# Designing a minibinder for a helix-turn-helix protein

The binder covers a surface of helices and loops where tyrosine, leucine and isoleucine side chains lie among positively charged lysines and arginines. This surface belongs to the target, a DNA-binding helix-turn-helix protein from the Microgenomates group.

Target sequence, possibly a single domain: MRGNFYYKRLGGNIRKYRKKRDLSQEQLALLSGTDRSYLNEVELGKANPTIKFLHRVTKVLKIKLNNLIKSL

Starting minibinder, 93 residues: SEEEEEEDEAEAMKFIFELMLQEYNYLKKKGKGEKAKEELSKGVDIVKEEIKEFSNNVLDIVEDLVKGLFEFDPKVAKRMLKKIEEVKAENNQ

The predicted pose of the binder on its target:
């Protein structure tokens, strides 16, 4: 599964940057206009997020989309 | 190293394109062909923001990925190629 390895890395990066901003999953979900349960699935590498979802998250975290993916 | 950073950028772009096409295929499978095209266009617009700082080496890889979009939406692919050429021109100044 070509993307599965990257989904785990992506989720870990989201969690890392979220914690650096002192945000709970609930807070990040609220600020990015997304579902907290879905965000948890993404952070655990159990969901296949869309680029639109990731873009909304990166705007809250004040990072670029490429930084979220490449810095693993 | 600079080479390592370029490889990471290229790998990330390959993954981003996979995500866009995965969503496209998902929406097409659900009978939402017009929505699939709309979301692909939005994804490309996001990618256009991301490539502004890329070296020509990385842009060449992105160009190859964009060529794969022609079978999905030629209009979107052409728009992305135009942006890549603009960034390359700026890099060559």
């Amino acid at each position: 599964m070509r993307g599965n390895f990257y989904y785990k890395r992506l989720g870990g990066n989201i969690r890392k940057y979220r914690k650096k901003r002192d945000l709970s999953q609930e807070q990040l979900a609220l600020l990015s206009g997304t579902d907290r349960s879905y965000l948890n699935e993404v952070e655990l590498g159990k969901a296949n997020p869309t680029i639109k979802f990731l873009h909304r998250v990166t705007k809250v975290l004040k990072i670029k989309l490429n930084n979220l993916i490449k810095s693993l | 190293s600079e080479e390592e950073e370029e490889e990471d950028e290229a790998e990330a772009m390959k993954f981003i394109f996979e995500l866009m096409l995965q969503e496209y295929n998902y929406l097409k499978k659900k009978g939402k062909g017009e929505k699939a095209k709309e979301e692909l266009s939005k994804g490309v617009d996001i990618v256009k923001e991301e490539i502004k700082e890329f070296s020509n080496n990385v842009l060449d890889i992105v160009e190859d990925l964009v060529k794969g979009l022609f079978e999905f939406d030629p209009k979107v692919a052409k728009r992305m190629l135009k942006k890549i050429e603009e960034v390359k021109a700026e890099n060559n100044q």

On binder helix 1, A12, F15, I16, L19 and M20 form a hydrophobic face against target Y6, Y7, L10, I51, L65 and I69. Helix 2 sets I46 against target I51 and H55, E39 and K42 near target K52, and E50 against the backbone of target L65 and N66.

All structures and binding outcomes here are computed predictions, not measurements. Each trial makes substitutions in the best design so far, called the incumbent.

Trial 1. For the L19W variant, the interface with the target is predicted to bind far worse. Binder L19, on helix 1, lies against target Y7 and I51. With tryptophan, the binder cannot be placed reliably, so the new contacts are unknown. The large indole ring may simply not fit the space leucine occupies.

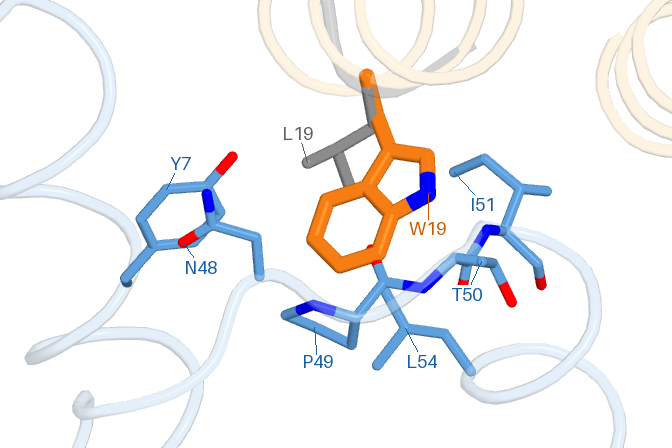
L19W overlaid on the incumbent's pose near target Y7 and I51, with the old side chain gray, the new one orange and target residues blue. The close-ups each come from a single predicted structure, whose polar contacts are dashed; the discussion ignores those that don't recur across predictions.

Trial 2. E23K is predicted to render the binder far less potent than the incumbent at binding the target. Binder E23, on helix 1, rests against target T50, whereas the variant has no dependable binding arrangement. Reversing the charge plausibly costs attraction to a positive surface, although the threonine contact alone does not explain so large a loss.

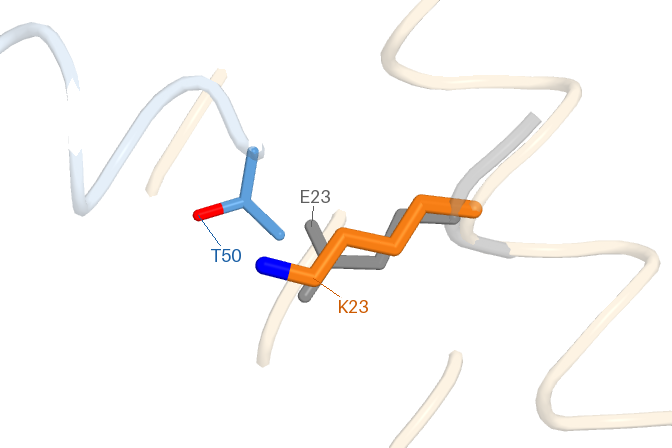
E23K beside target T50, with the variant overlaid on the incumbent's pose.

Trial 3. The variant with E53G and E85K is modelled as about as good a binder as the incumbent, which stays. Binder E53, in a loop, only grazes target K64, and glycine makes no lasting contact. Position 85, on helix 4, engages the target in neither form. Binder E11 loses its contacts with target Y6, but the substituted residues apparently had little to lose.

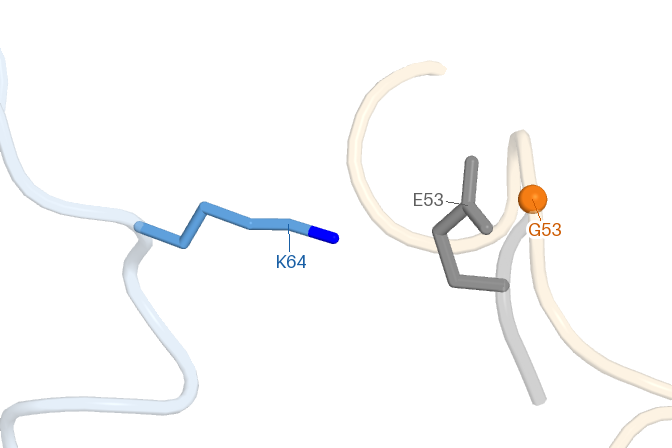
E53G near target K64.

Trial 4. If D8Y goes ahead, the incumbent is expected to remain the better binder. On helix 1, D8 only brushes target K70, while tyrosine packs against it. Elsewhere, binder E11 stops packing on target Y6, and binder K35 is no longer close to target K52. The added packing may not repay the loss of a negative charge near a lysine.

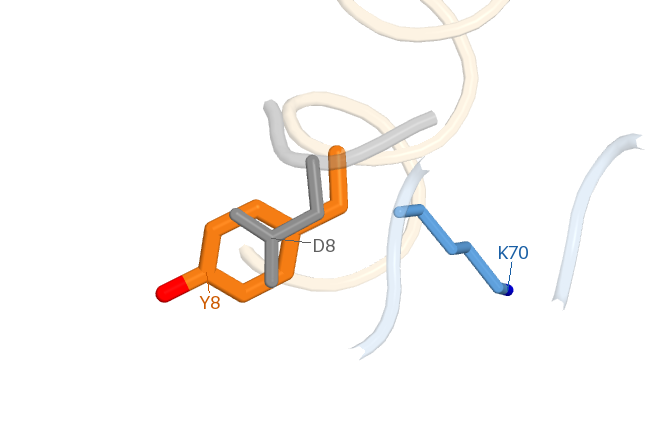
D8Y near target K70.

Trial 5. E9R with I46N versus the incumbent gives a large predicted binding advantage to the incumbent. Binder E9, on helix 1, scarcely reaches target N66, while I46, on helix 2, presses against target I51 and H55. The variant yields no trustworthy pose. Either added positive charge or a polar amide at a hydrophobic contact could be responsible.

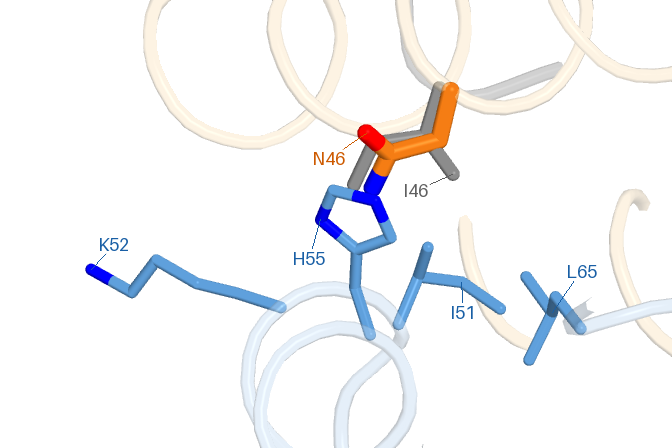
I46N overlaid on the incumbent's pose among target I51, K52, H55 and L65.

Trial 6. For the E39Q variant, the modelled interface binds worse. Binder E39, on helix 2, forms a salt bridge with target K52, which glutamine hardly contacts. Because glutamine keeps roughly the shape of glutamate while removing its charge, this single substitution suggests that the charge itself matters. The starting design remains the incumbent.

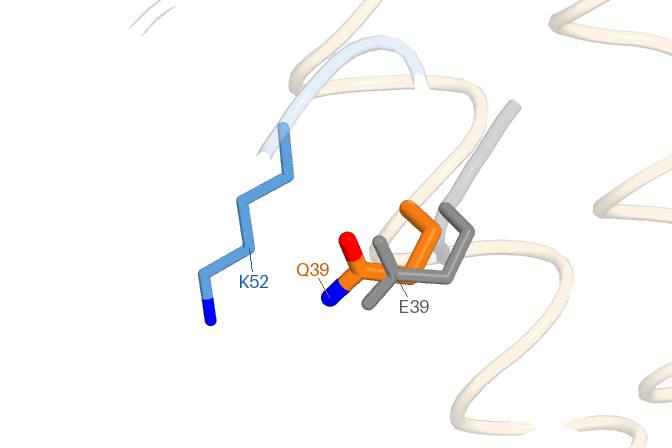
E39Q beside target K52.

Trial 7. I16M with E53D is predicted to make the binder more potent at binding the target. On helix 1, methionine keeps isoleucine's contacts with target I51, L65 and I69. In the loop, D53 turns a glancing contact with target K64 into a salt bridge. Binder E18 and V47 gain packing on target M1 and I51 respectively, while binder E50 stops packing on target K64. Methionine's flexibility, the new charge pair or both may help. Both substitutions are carried forward.

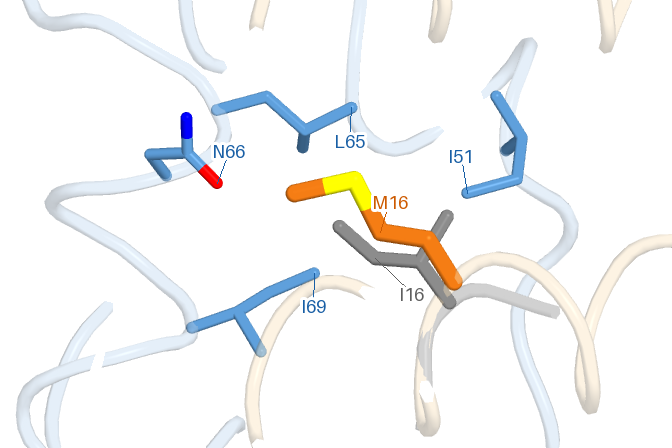
I16M among target I51, L65, N66 and I69.

Trial 8. The variant with E9D and K42E is computed to be a better binder than the incumbent. On helix 1, E9 has no stable contact, whereas D9 forms a hydrogen bond to target N66 and a salt bridge to target K70. On helix 2, K42 holds a like charge near target K52, whereas E42 packs and pairs with it. Binder D8 and I46 also gain packing on these two lysines. Better charge matching is a likely reason, though neither substitution is tested alone. Both join the incumbent.

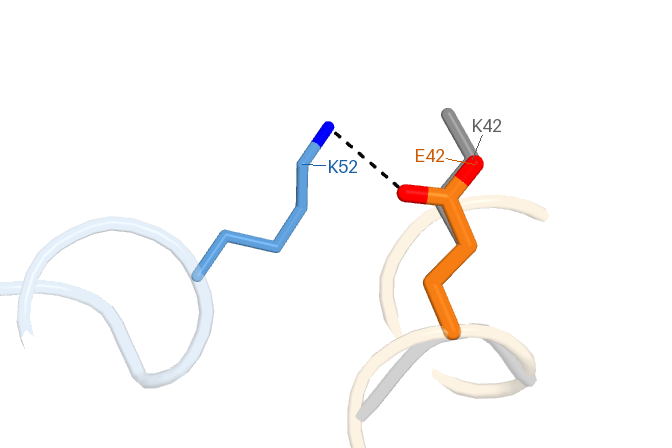
K42E beside target K52.

Trial 9. If Q22R goes ahead, the incumbent is expected to be outperformed as a binder. On helix 1, Q22 has a hydrogen bond to target N48, and arginine packs against that residue instead. Binder E50 gains hydrogen bonds to target N66, while binder F15 and E18 lose packing on target L10 and R2 respectively. The benefit may therefore come from a small resettling of the whole interface. Q22R is kept.

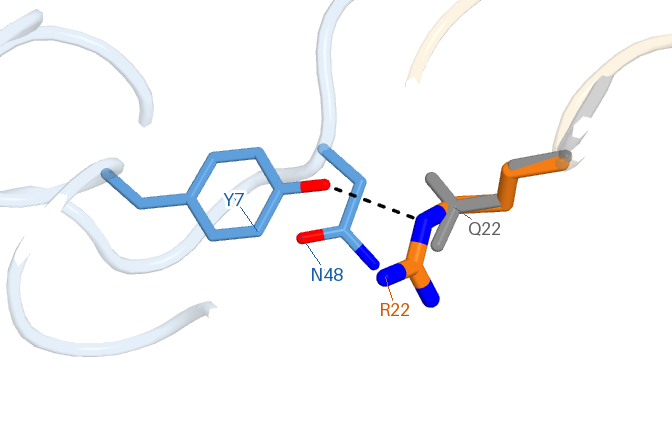
Q22R near target Y7 and N48.

Trial 10. I46T with E50W versus the incumbent leaves the predicted binding advantage with the incumbent. On helix 2, I46 contacts target I51, K52 and H55, and E50 makes hydrogen bonds to the backbone of target L65 and N66. The variant docks differently: T46 meets target Y6 and Y7, and W50 lies against target L10, I51, L54 and I69. These new contacts apparently do not compensate for the arrangement they replace.

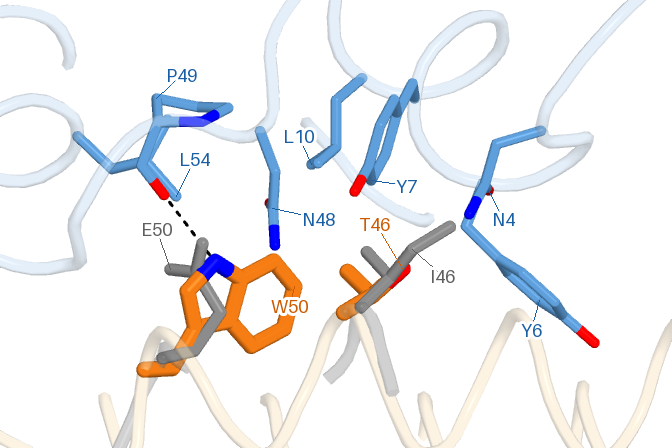
I46T and E50W near target Y6, Y7, L10, N48 and L54, with the old binder overlaid on the new pose.

Trial 11. For the variant with E11K and F15L, both on helix 1, the interface is predicted to bind worse. Binder E11 has a hydrogen bond to target Y6 and a salt bridge to target R9, and lysine keeps neither. Binder F15 spans target Y6, Y7 and I69, but the smaller leucine reaches only I69. Lost aromatic packing and the reversed charge could each contribute.

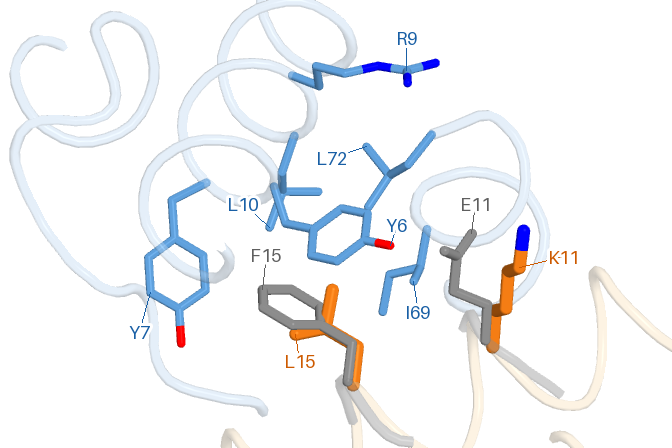
E11K and F15L near target Y6, Y7, R9 and I69.

Trial 12. L19H is predicted to leave the binder far less potent at binding the target. Leucine contacts target Y7 and I51. Histidine loses Y7, touches target T50 and I51, and makes a hydrogen bond to the backbone of target P49. Binder R22 and V47 also lose their packing. Together with L19W, this suggests that the site needs leucine's shape and nonpolar character more than an extra hydrogen bond.

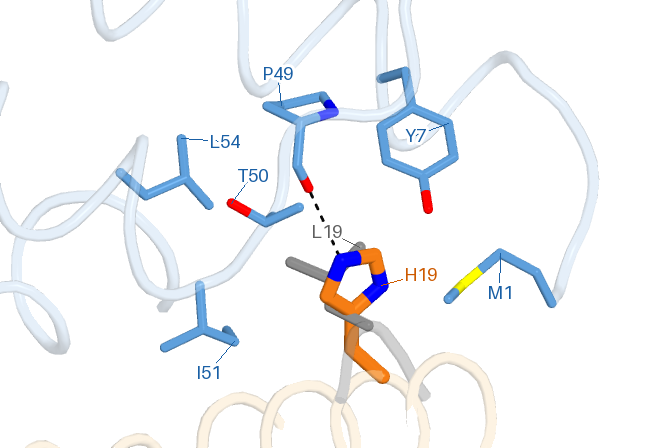
L19H among target Y7, P49, T50 and I51.

Trial 13. The variant with E42D and I46F, both on helix 2, is modelled as a far worse binder than the incumbent. Yet D42 retains the salt bridge to target K52, and F46 retains isoleucine's partners, target I51, K52 and H55. These contacts do not explain the drop. Elsewhere, binder V47 leaves target I51 and binder E50 loses hydrogen bonds to target N66, so the larger ring or shorter acid may disturb how the helix sits.

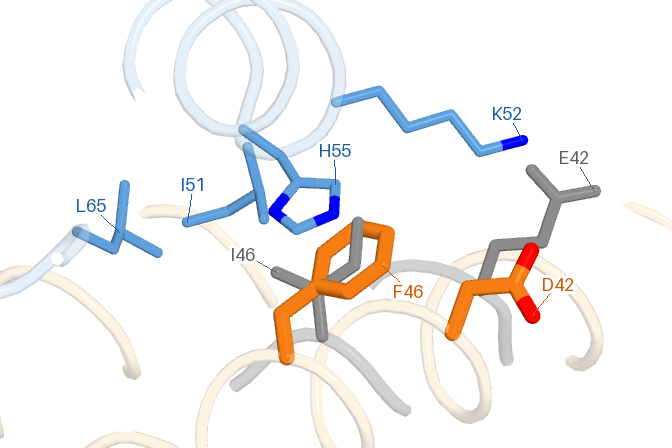
E42D and I46F near target I51, K52, H55 and L65.

Trial 14. If R22W goes ahead, the incumbent is expected to stay the better binder. Tryptophan on helix 1 keeps arginine's contact with target N48 and adds target M1. Binder F15 and E18 recover the packing lost in trial 9, while binder E50 gives up the hydrogen bonds gained there. This reversal suggests that those bonds to target N66 are worth more than the recovered packing.

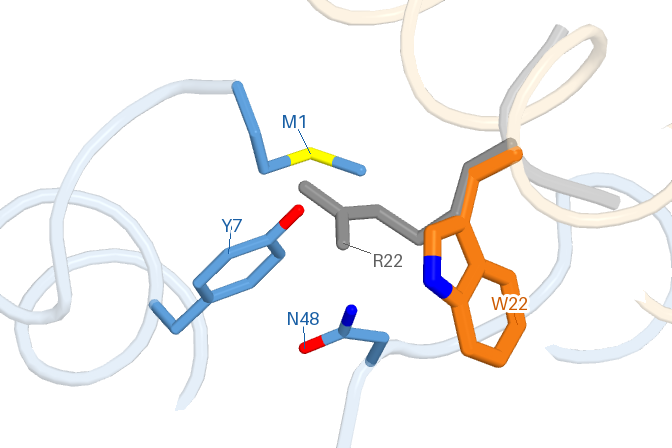
R22W near target M1, Y7 and N48.

Trial 15. E39D with E50Y versus the incumbent gives the incumbent a large computed binding advantage. On helix 2, D39 loses glutamate's salt bridge to target K52, probably because it is too short. Y50 contacts target H55 instead of holding target L65 and N66. On helix 1, D9 loses its salt bridge to target K70, and M16 parts from target N66 and I69. Either substitution could drive the decline.

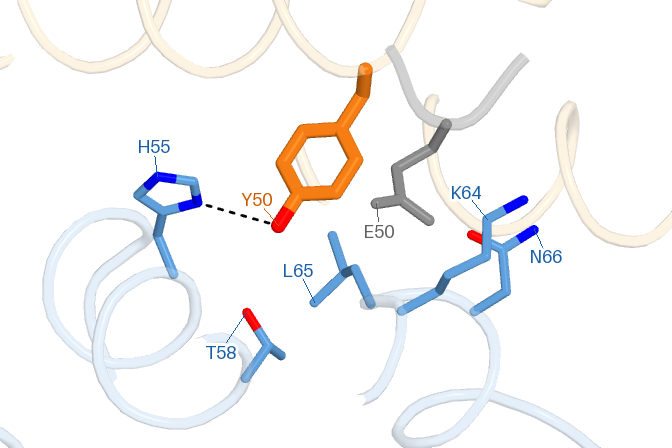
E50Y near target H55, L65 and N66.

Trial 16. For the variant with L19F and M20W, the interface is predicted to bind far worse. Both original helix 1 residues touch target I51, and L19 also touches target Y7. No reliable placement emerges for the variant. Adjacent aromatic rings may overcrowd this patch, consistent with L19W, although the effect of M20W cannot be separated.

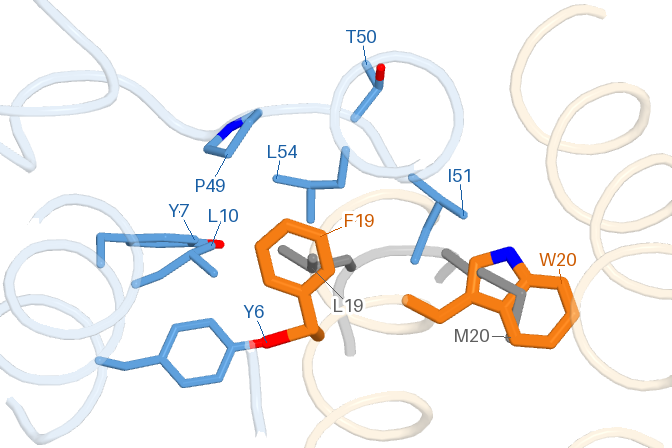
L19F and M20W overlaid on the incumbent's pose near target Y7, T50, I51 and L54.

Trial 17. E11V with E50W is predicted to leave the binder about equally potent at binding the target. On helix 1, V11 trades glutamate's polar bonds with target Y6 and R9 for packing on target Y6 and I69. On helix 2, W50 trades its predecessor's hydrogen bonds for packing on target I51, H55 and L65. The pose shifts, and binder E5 replaces D9 as the partner of target K70. Gains and losses seem to cancel, and the incumbent stays.

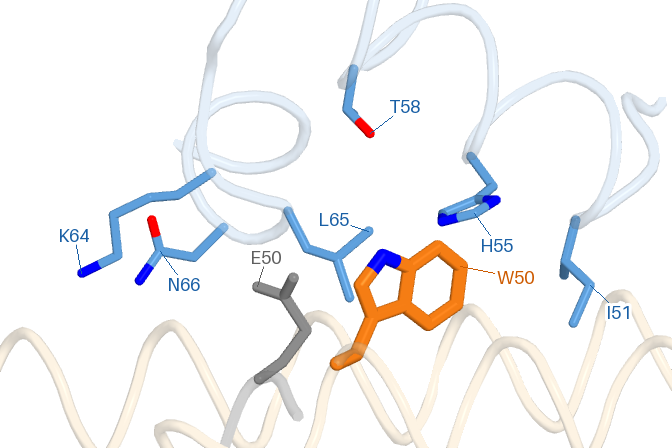
E50W near target I51, H55, L65 and N66.

The best design overall is the incumbent from trial 9, carrying E9D, I16M, Q22R, K42E and E53D. It is predicted to bind far better than the starting design, and its interface is modelled with confidence.

Final sequence: SEEEEEEDDAEAMKFMFELMLREYNYLKKKGKGEKAKEELSEGVDIVKEEIKDFSNNVLDIVEDLVKGLFEFDPKVAKRMLKKIEEVKAENNQ

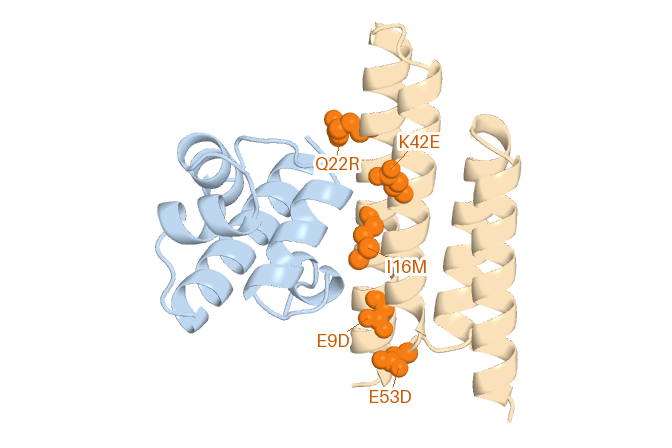
The final complex, with the target pale blue, the binder pale orange and side chains that differ from the start as orange spheres.

For this target, the predictions favor a closely fitted hydrophobic core. Binder M16, L19, M20, I46 and V47 gather around target I51, while binder A12 and the aromatic F15 cover target I69, with F15 also reaching target Y6 and Y7. Leucine at binder position 19 has the clearest support, since both tryptophan and histidine fare far worse. Methionine at 16, phenylalanine at 15 and isoleucine at 46 are favored too, though only on the evidence of paired substitutions.

Around that core, the predictions favor acidic side chains of suitable reach: binder E39 and E42 for target K52, binder D9 for target K70, and binder D53 for target K64. Binder E11 and E50 add polar bonds, although replacing them together with valine and tryptophan gives a comparable result in a shifted pose. Positive charge is not always harmful, as arginine is preferred to glutamine or tryptophan at binder position 22. The changes to avoid, on these predictions, are bulky rings or polar groups in the aliphatic core, lysine at binder position 23, and removal of the acids near target K52 and K70.